A nanobody against a transposase C-terminal domain

The site posed a problem of mixed chemistry: a largely helical surface whose nonpolar side chains favor burial, bordered by charged and polar groups that are costly to bury without partners. The target was a Bacillota transposase IS116/IS110/IS902 C-terminal domain-containing protein. Both the structures and their binding outcomes were computed, with nothing measured. Numbering runs sequentially along each chain, without an antibody scheme.

Target sequence: MSKRGSPYLRKALFRAAFVASNTDPVFKAYYQKKRMEGKHHNVAIGAVARKLCYTIYAVLKNNVPYEVQAPLE

Starting nanobody: QVQLVESGGGLVQAGGSLRLSCTASGRTDSIFYMAWFRQAPGKEREFLATVFFVGGDTYYMDSVKGRFTISRDKGKNTVYLQMDSLKPEDTAVYYCTAKSVDNLNRAYWGQGTQVTVSS

The predicted pose of the binder on its target:
């Protein structure tokens, strides 16, 4: 059984999703909707984390050459 | 830096339709979502719909499902909110927002455009 990604990358993404769910207007609404659908807190945060990861990674991959990639922030 | 300009607001009779536009300028290549919110007098700002730029996924609040449609024109850095079957309770200032990887701490907001639905 293979795992996707490292354990500490997963922890960092989950923490970022938790912060986004409390501070970002769209991800907060997204999190709240998942909770209203009956999803557990960790499942709702996981959904935010997946969305955040895919969208940010894809933007960075497509718009910044990997040799000169700017830091986030 | 991203600047957002909304347009398309106005007065419309109940049952009618409006199409709002939001055009992004500046560093638009790093935007990963754009979204619409509204704020009616005396109420809190309410999320309506978003489009995520990777994959084109859209997401709607139940309050507008079936009546509002968000869409994106990649060539013009513009998102739209098509609002159909409008009701007086849809009267509000409608705001566009965008989130970019150049500032993960804050979303960018437009100035808002007034939509008034008369009975």
């Amino acid at each position: 059984m293979s795992k996707r990604g490292s354990p500490y990358l997963r922890k960092a993404l989950f923490r970022a999703a938790f912060v986004a769910s409390n501070t970002d207007p769209v991800f907060k609404a997204y999190y709240q909707k998942k909770r209203m659908e009956g999803k557990h807190h960790n499942v709702a945060i996981g959904a935010v984390a997946r969305k955040l990861c895919y969208t940010i990674y894809a933007v960075l991959k497509n718009n910044v050459p990997y040799e000169v990639q700017a830091p986030l922030e | 830096q991203v600047q957002l300009v909304e347009s398309g607001g106005g007065l419309v009779q109940a049952g009618g339709s409006l199409r709002l536009s939001c055009t992004a300028s500046g560093r638009t290549d790093s935007i990963f979502y754009m979204a619409w919110f509204r704020q009616a007098p005396g109420k809190e700002r309410e999320f309506l719909a978003t489009v995520f730029f990777v994959g084109g996924d859209t997401y709607y609040m139940d309050s507008v499902k079936g009546r509002f449609t968000i869409s994106r024109d990649k060539g013009k850095n513009t998102v739209y909110l098509q609002m159909d079957s409008l009701k007086p309770e849809d009267t509000a200032v409608y705001y566009c927002t965008a989130k970019s990887v150049d500032n993960l701490n804050r979303a960018y907001w437009g100035q808002g455009t007034q939509v008034t639905v008369s009975s």

Initially, binder F32 in CDR1 lay against target F27, T55 and I56. Binder Y33 covered target V26 and F27 and hydrogen-bonded to target D24, which also formed a salt bridge with binder K99. Each design was made from, and compared with, the best design so far.

The binder was first modified through Y59F in CDR2, and its predicted affinity rose. The ring kept target Y30 and K33 and added A29, although binder A107 lost target P25. Removing the hydroxyl may have suited this partly nonpolar patch. The replacement was kept.

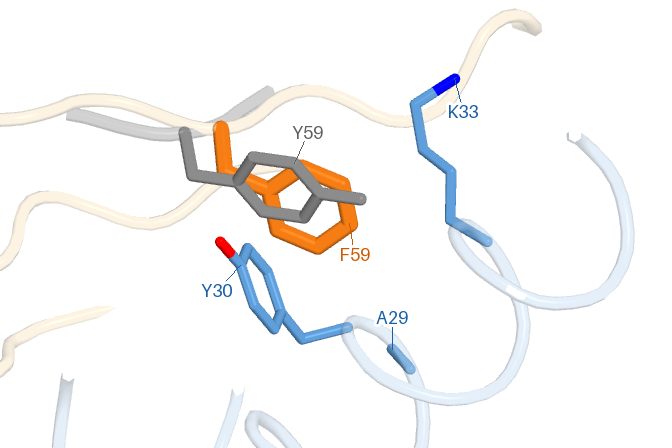
Y59F beside target A29, Y30 and K33, with the old side chain gray, the new one orange and target residues blue. In every panel, a dashed line is a polar contact in that particular model; the text counts only contacts that most of the models share.

In the model, F32I and Y33F in CDR1, with the reversion F59Y, appeared to leave the binder worse at binding. The complex could not be placed reliably, so the loss could not be traced to any one change. All were discarded.

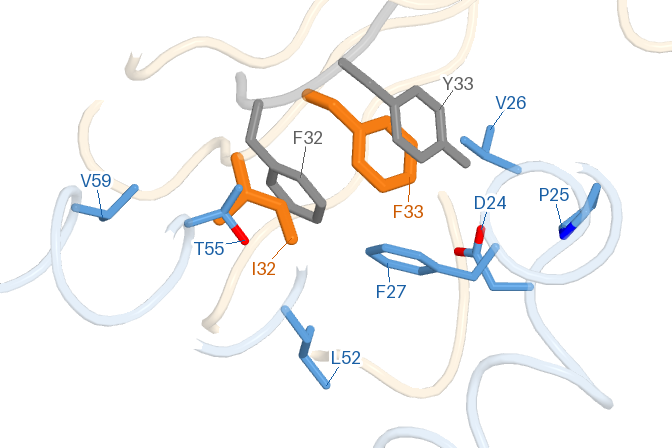
Y33F and F32I near target D24, V26, F27 and T55.

Predicted affinity for the variant with V54P in CDR2 and A107N in CDR3 went up. Valine had reached only target A58, whereas proline also met T55 and V59, perhaps because its compact ring fitted against the helix. Binder N107 restored contact with target P25, and binder F52 gained target T55. The pair was carried forward, sharing the credit.

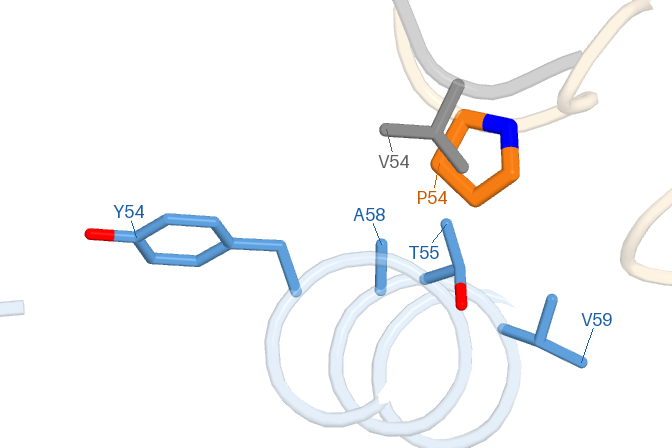
V54P near target Y54, T55, A58 and V59.

With Y33E in CDR1, modelled affinity fell sharply, and no dependable pose emerged. Glutamate removed the ring covering target V26 and F27 and would have put a negative charge beside target D24, a likely repulsion. Tyrosine stayed.

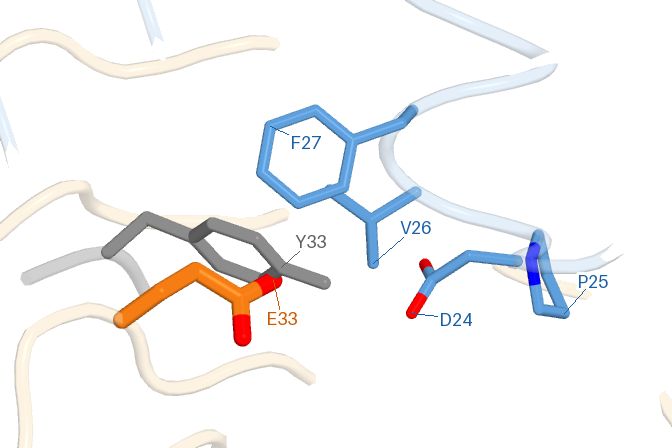
Y33E near target D24, P25, V26 and F27.

F59W in CDR2 with R106G in CDR3 appeared to make a weaker binder in the model. Tryptophan touched the same target A29, Y30 and K33 as phenylalanine, position 106 had no steady contact either way, and binder F52 lost target T55. The larger ring had found no new partners, and the pair was dropped.

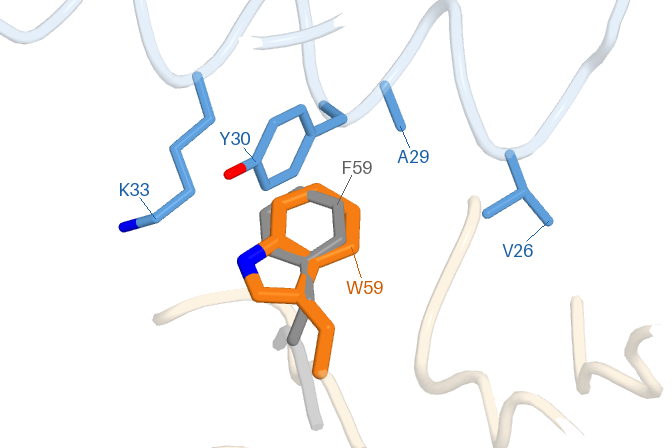
F59W beside target V26, A29, Y30 and K33.

Predicted affinity for the CDR2 variant F52Q, F53W and F59W went up. Binder F52 had touched target V26, F27, K51 and T55; glutamine kept only T55 but hydrogen-bonded to it. Binder W59 now left target A29 and K33 to lie against V26, F27, Y30 and K51, suggesting that it used space the phenylalanine had vacated. Binder F32 gained target L52, while position 53 remained without steady contact. All were kept.

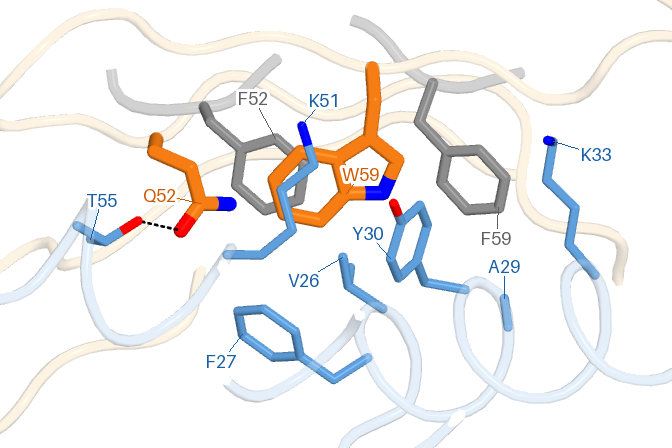
F59W and F52Q near target V26, F27, Y30, K51 and T55.

CDR1 was modified through T28M and S30E, and computed affinity rose. Neither original residue had engaged the target steadily, nor did methionine. Binder E30, however, hydrogen-bonded to target N63, plausibly because it was long enough to reach that amide. This became the best design so far.

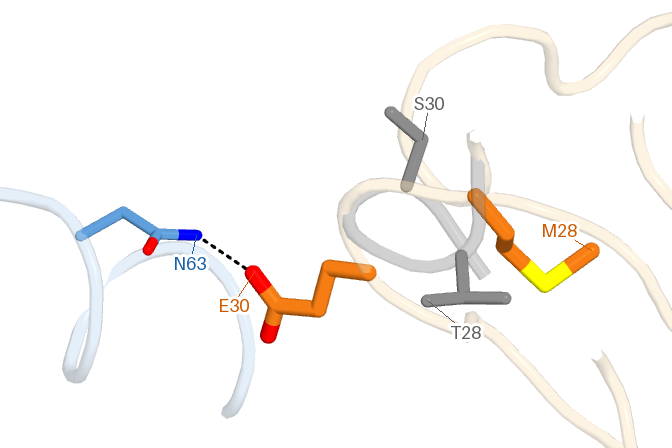
S30E and T28M, with target N63.

E30T appeared to leave the modelled binder much worse at binding. The shorter threonine lost the bond to target N63, while binder P54 lost target T55 and binder D57 lost target Y54. This single change supported a role for the glutamate, which was retained.

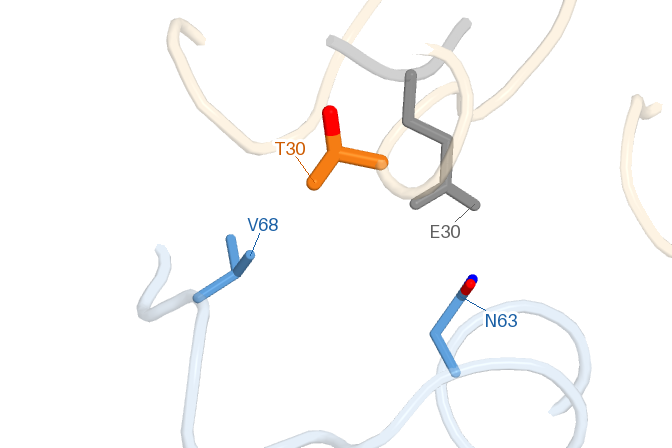
E30T near target N63 and V68.

Predicted affinity for the variant with F32Y and Y33S in CDR1 and T50Q in CDR2 went far down. No trustworthy pose remained to inspect. Serine removed an interface ring, and the other replacements added polar groups near target F27 and V26, so several causes were possible. None was kept.

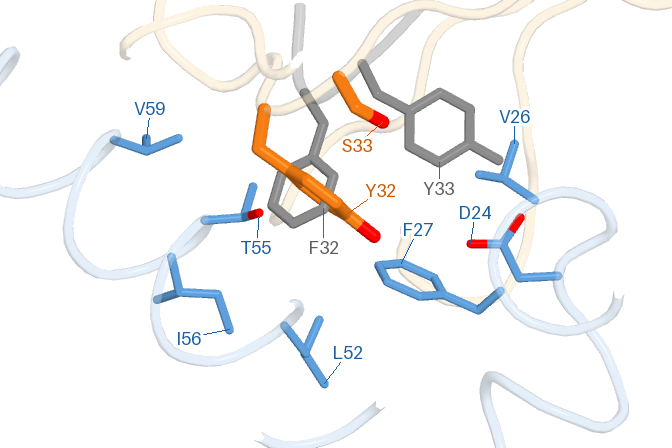
F32Y and Y33S near target D24, V26, F27, L52 and I56.

With F32Y in CDR1 and D57Y and W59Y in CDR2, expected affinity fell steeply. Binder Y32 kept target T55 and V59 but lost F27, L52 and I56. Binder Y57 traded a salt bridge with target K51 for a hydrogen bond, and binder Y59 touched only target Y30 and K33. The bond to target N63 also disappeared. With losses so widespread, no single culprit stood out, and the design was set aside.

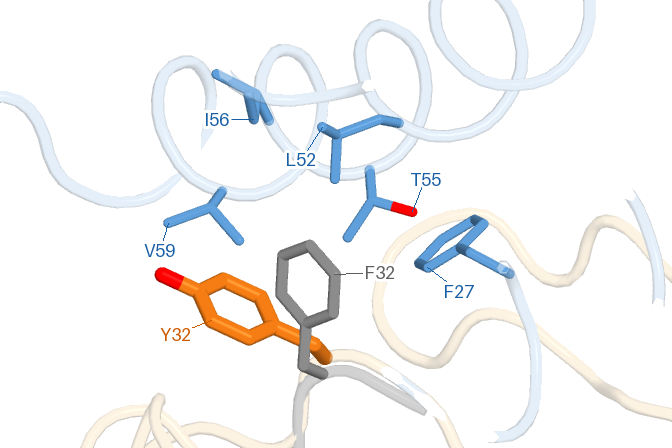
F32Y near target F27, L52, T55, I56 and V59.

In the model, Y33L in CDR1 with K99H and V101E in CDR3 appeared to weaken binding greatly. The pose was too uncertain to read. Both binder partners of target D24 had been replaced, and an acid stood where valine had grazed target V59, any of which could have hurt. These were discarded.

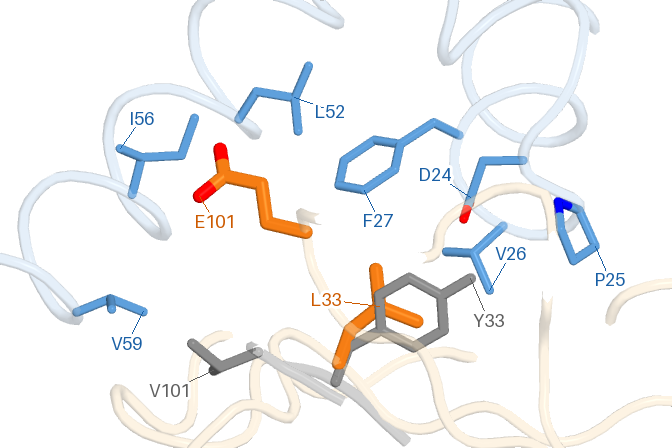
Y33L and V101E, laid onto the earlier design's pose, near target D24, F27, I56 and V59.

Predicted affinity for the CDR3 variant K99R and N107D went down markedly. Arginine preserved the salt bridge to target D24, and aspartate still touched target P25. Only the nonpolar contact of binder Q52 with target T55 was lost, which hardly explained so large a drop. Lysine and asparagine stayed.

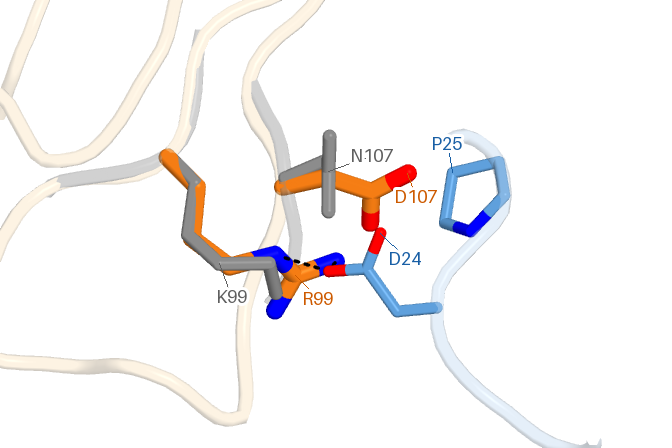
K99R and N107D beside target D24 and P25.

CDR3 was modified through S100L, D102S and R106G, and modelled affinity rose. None of these positions touched the target steadily before or after, so contacts offered no explanation; an effect on loop shape was possible. All were carried forward.

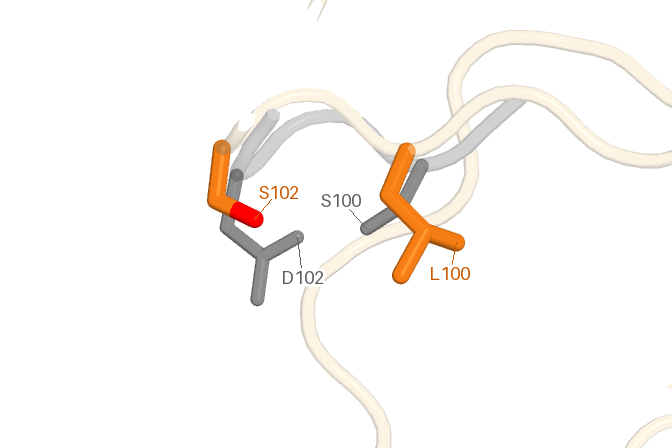
S100L and D102S, with no target residue close enough to be drawn.

Y33F alone appeared to leave the binder far worse at binding in the model. The CDR1 ring still lay against target D24, V26 and F27, but the hydrogen bond to D24 was gone. Framework W109 also lost target P25, while binder D62 moved away from the like-charged target E37. The hydroxyl therefore seemed important, and tyrosine was retained.

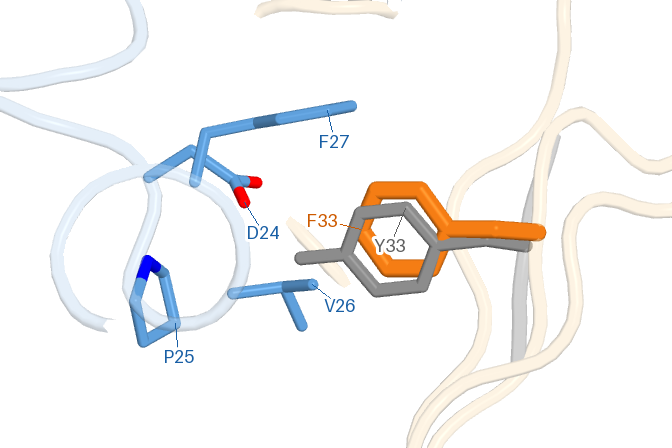
Y33F near target D24, P25, V26 and F27.

Predicted affinity for the single F32Y variant went far down. Phenylalanine had nestled among target F27, L52, T55, I56 and V59, but tyrosine kept only T55. This mostly nonpolar pocket probably had no room or partner for a hydroxyl. Phenylalanine stayed.

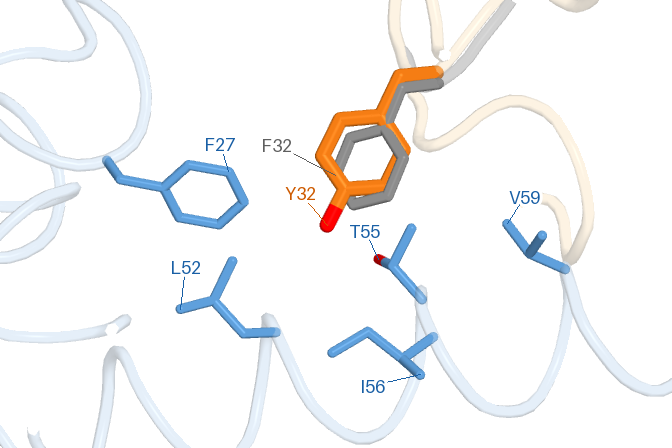
F32Y beside target F27, L52, T55, I56 and V59.

With Y33M in CDR1 and Q52L in CDR2, computed affinity fell heavily. Methionine still covered target V26 and F27, and leucine still touched target T55, but neither side chain could supply the former hydrogen bonds to target D24 and T55. Neighboring contacts thinned too, including binder F32 with target L52. Both replacements were dropped.

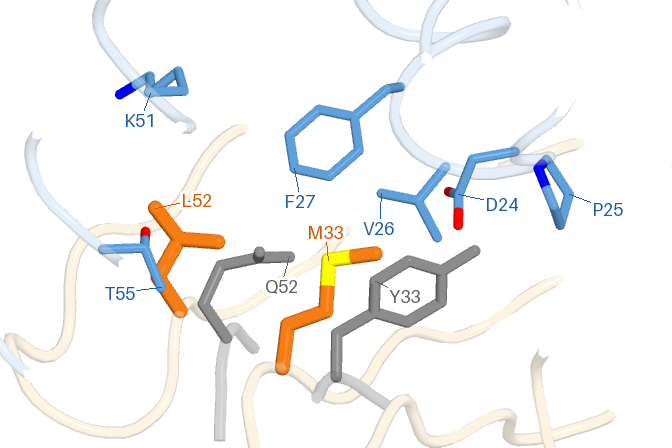
Y33M and Q52L near target D24, V26, F27 and T55.

F32L in CDR1 with G55S in CDR2 appeared to leave the modelled binder worse at binding. Leucine held only target T55, perhaps filling the pocket less well than a flat ring. Serine brushed target A58 but lost glycine's faint contact with Y54, and binder Q52 and P54 lost nonpolar contact with target T55. Neither was kept.

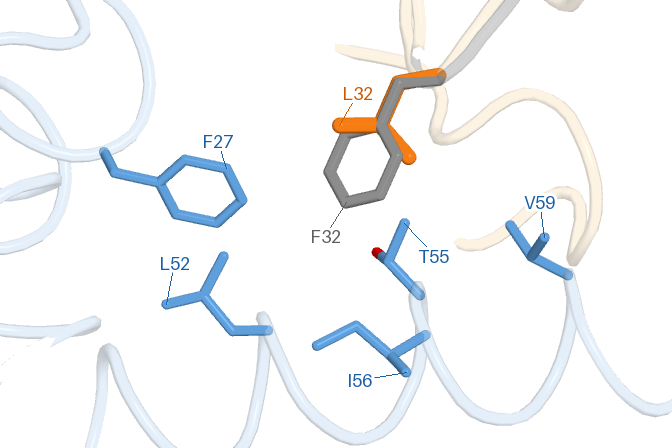
F32L beside target F27, L52, T55, I56 and V59.

The best design overall carried T28M, S30E, F52Q, F53W, V54P, Y59W, S100L, D102S, R106G and A107N. It was predicted to bind far better than the start, with a confidently modelled interface.

Final nanobody: QVQLVESGGGLVQAGGSLRLSCTASGRMDEIFYMAWFRQAPGKEREFLATVQWPGGDTWYMDSVKGRFTISRDKGKNTVYLQMDSLKPEDTAVYYCTAKLVSNLNGNYWGQGTQVTVSS

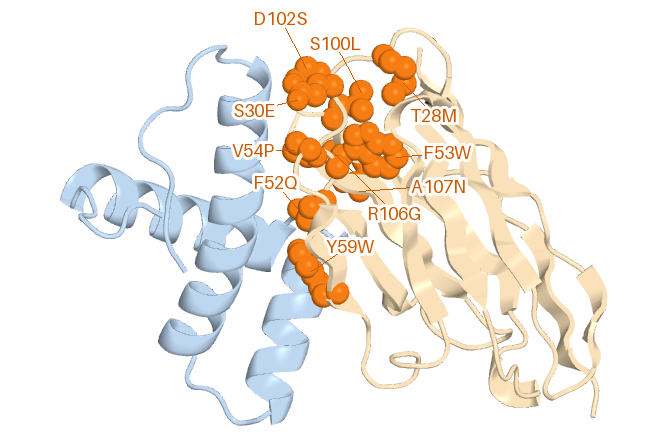
The final complex, with the target pale blue, the binder pale orange and side chains differing from the start as orange spheres.

For this target, the predictions favored nonpolar packing edged by well-placed polar partners. The strongest evidence was for phenylalanine at binder 32, among target F27, L52, I56 and V59; tyrosine at binder 33, bonding to target D24; and glutamate at binder 30, reaching target N63. Combined changes supported tryptophan at binder 59 alongside glutamine at 52, and proline at 54 against the target helix. The best design also kept salt bridges from binder K99, D57 and D62 to target D24, K51 and K33, respectively, and framework F37, F47 and W109 around target P25 and V26, though none was tested alone. The predictions argued against adding a hydroxyl at binder 32, removing the hydroxyl or placing an acid at 33, shortening the side chain at 30, and assuming that a similar residue would be a harmless substitute.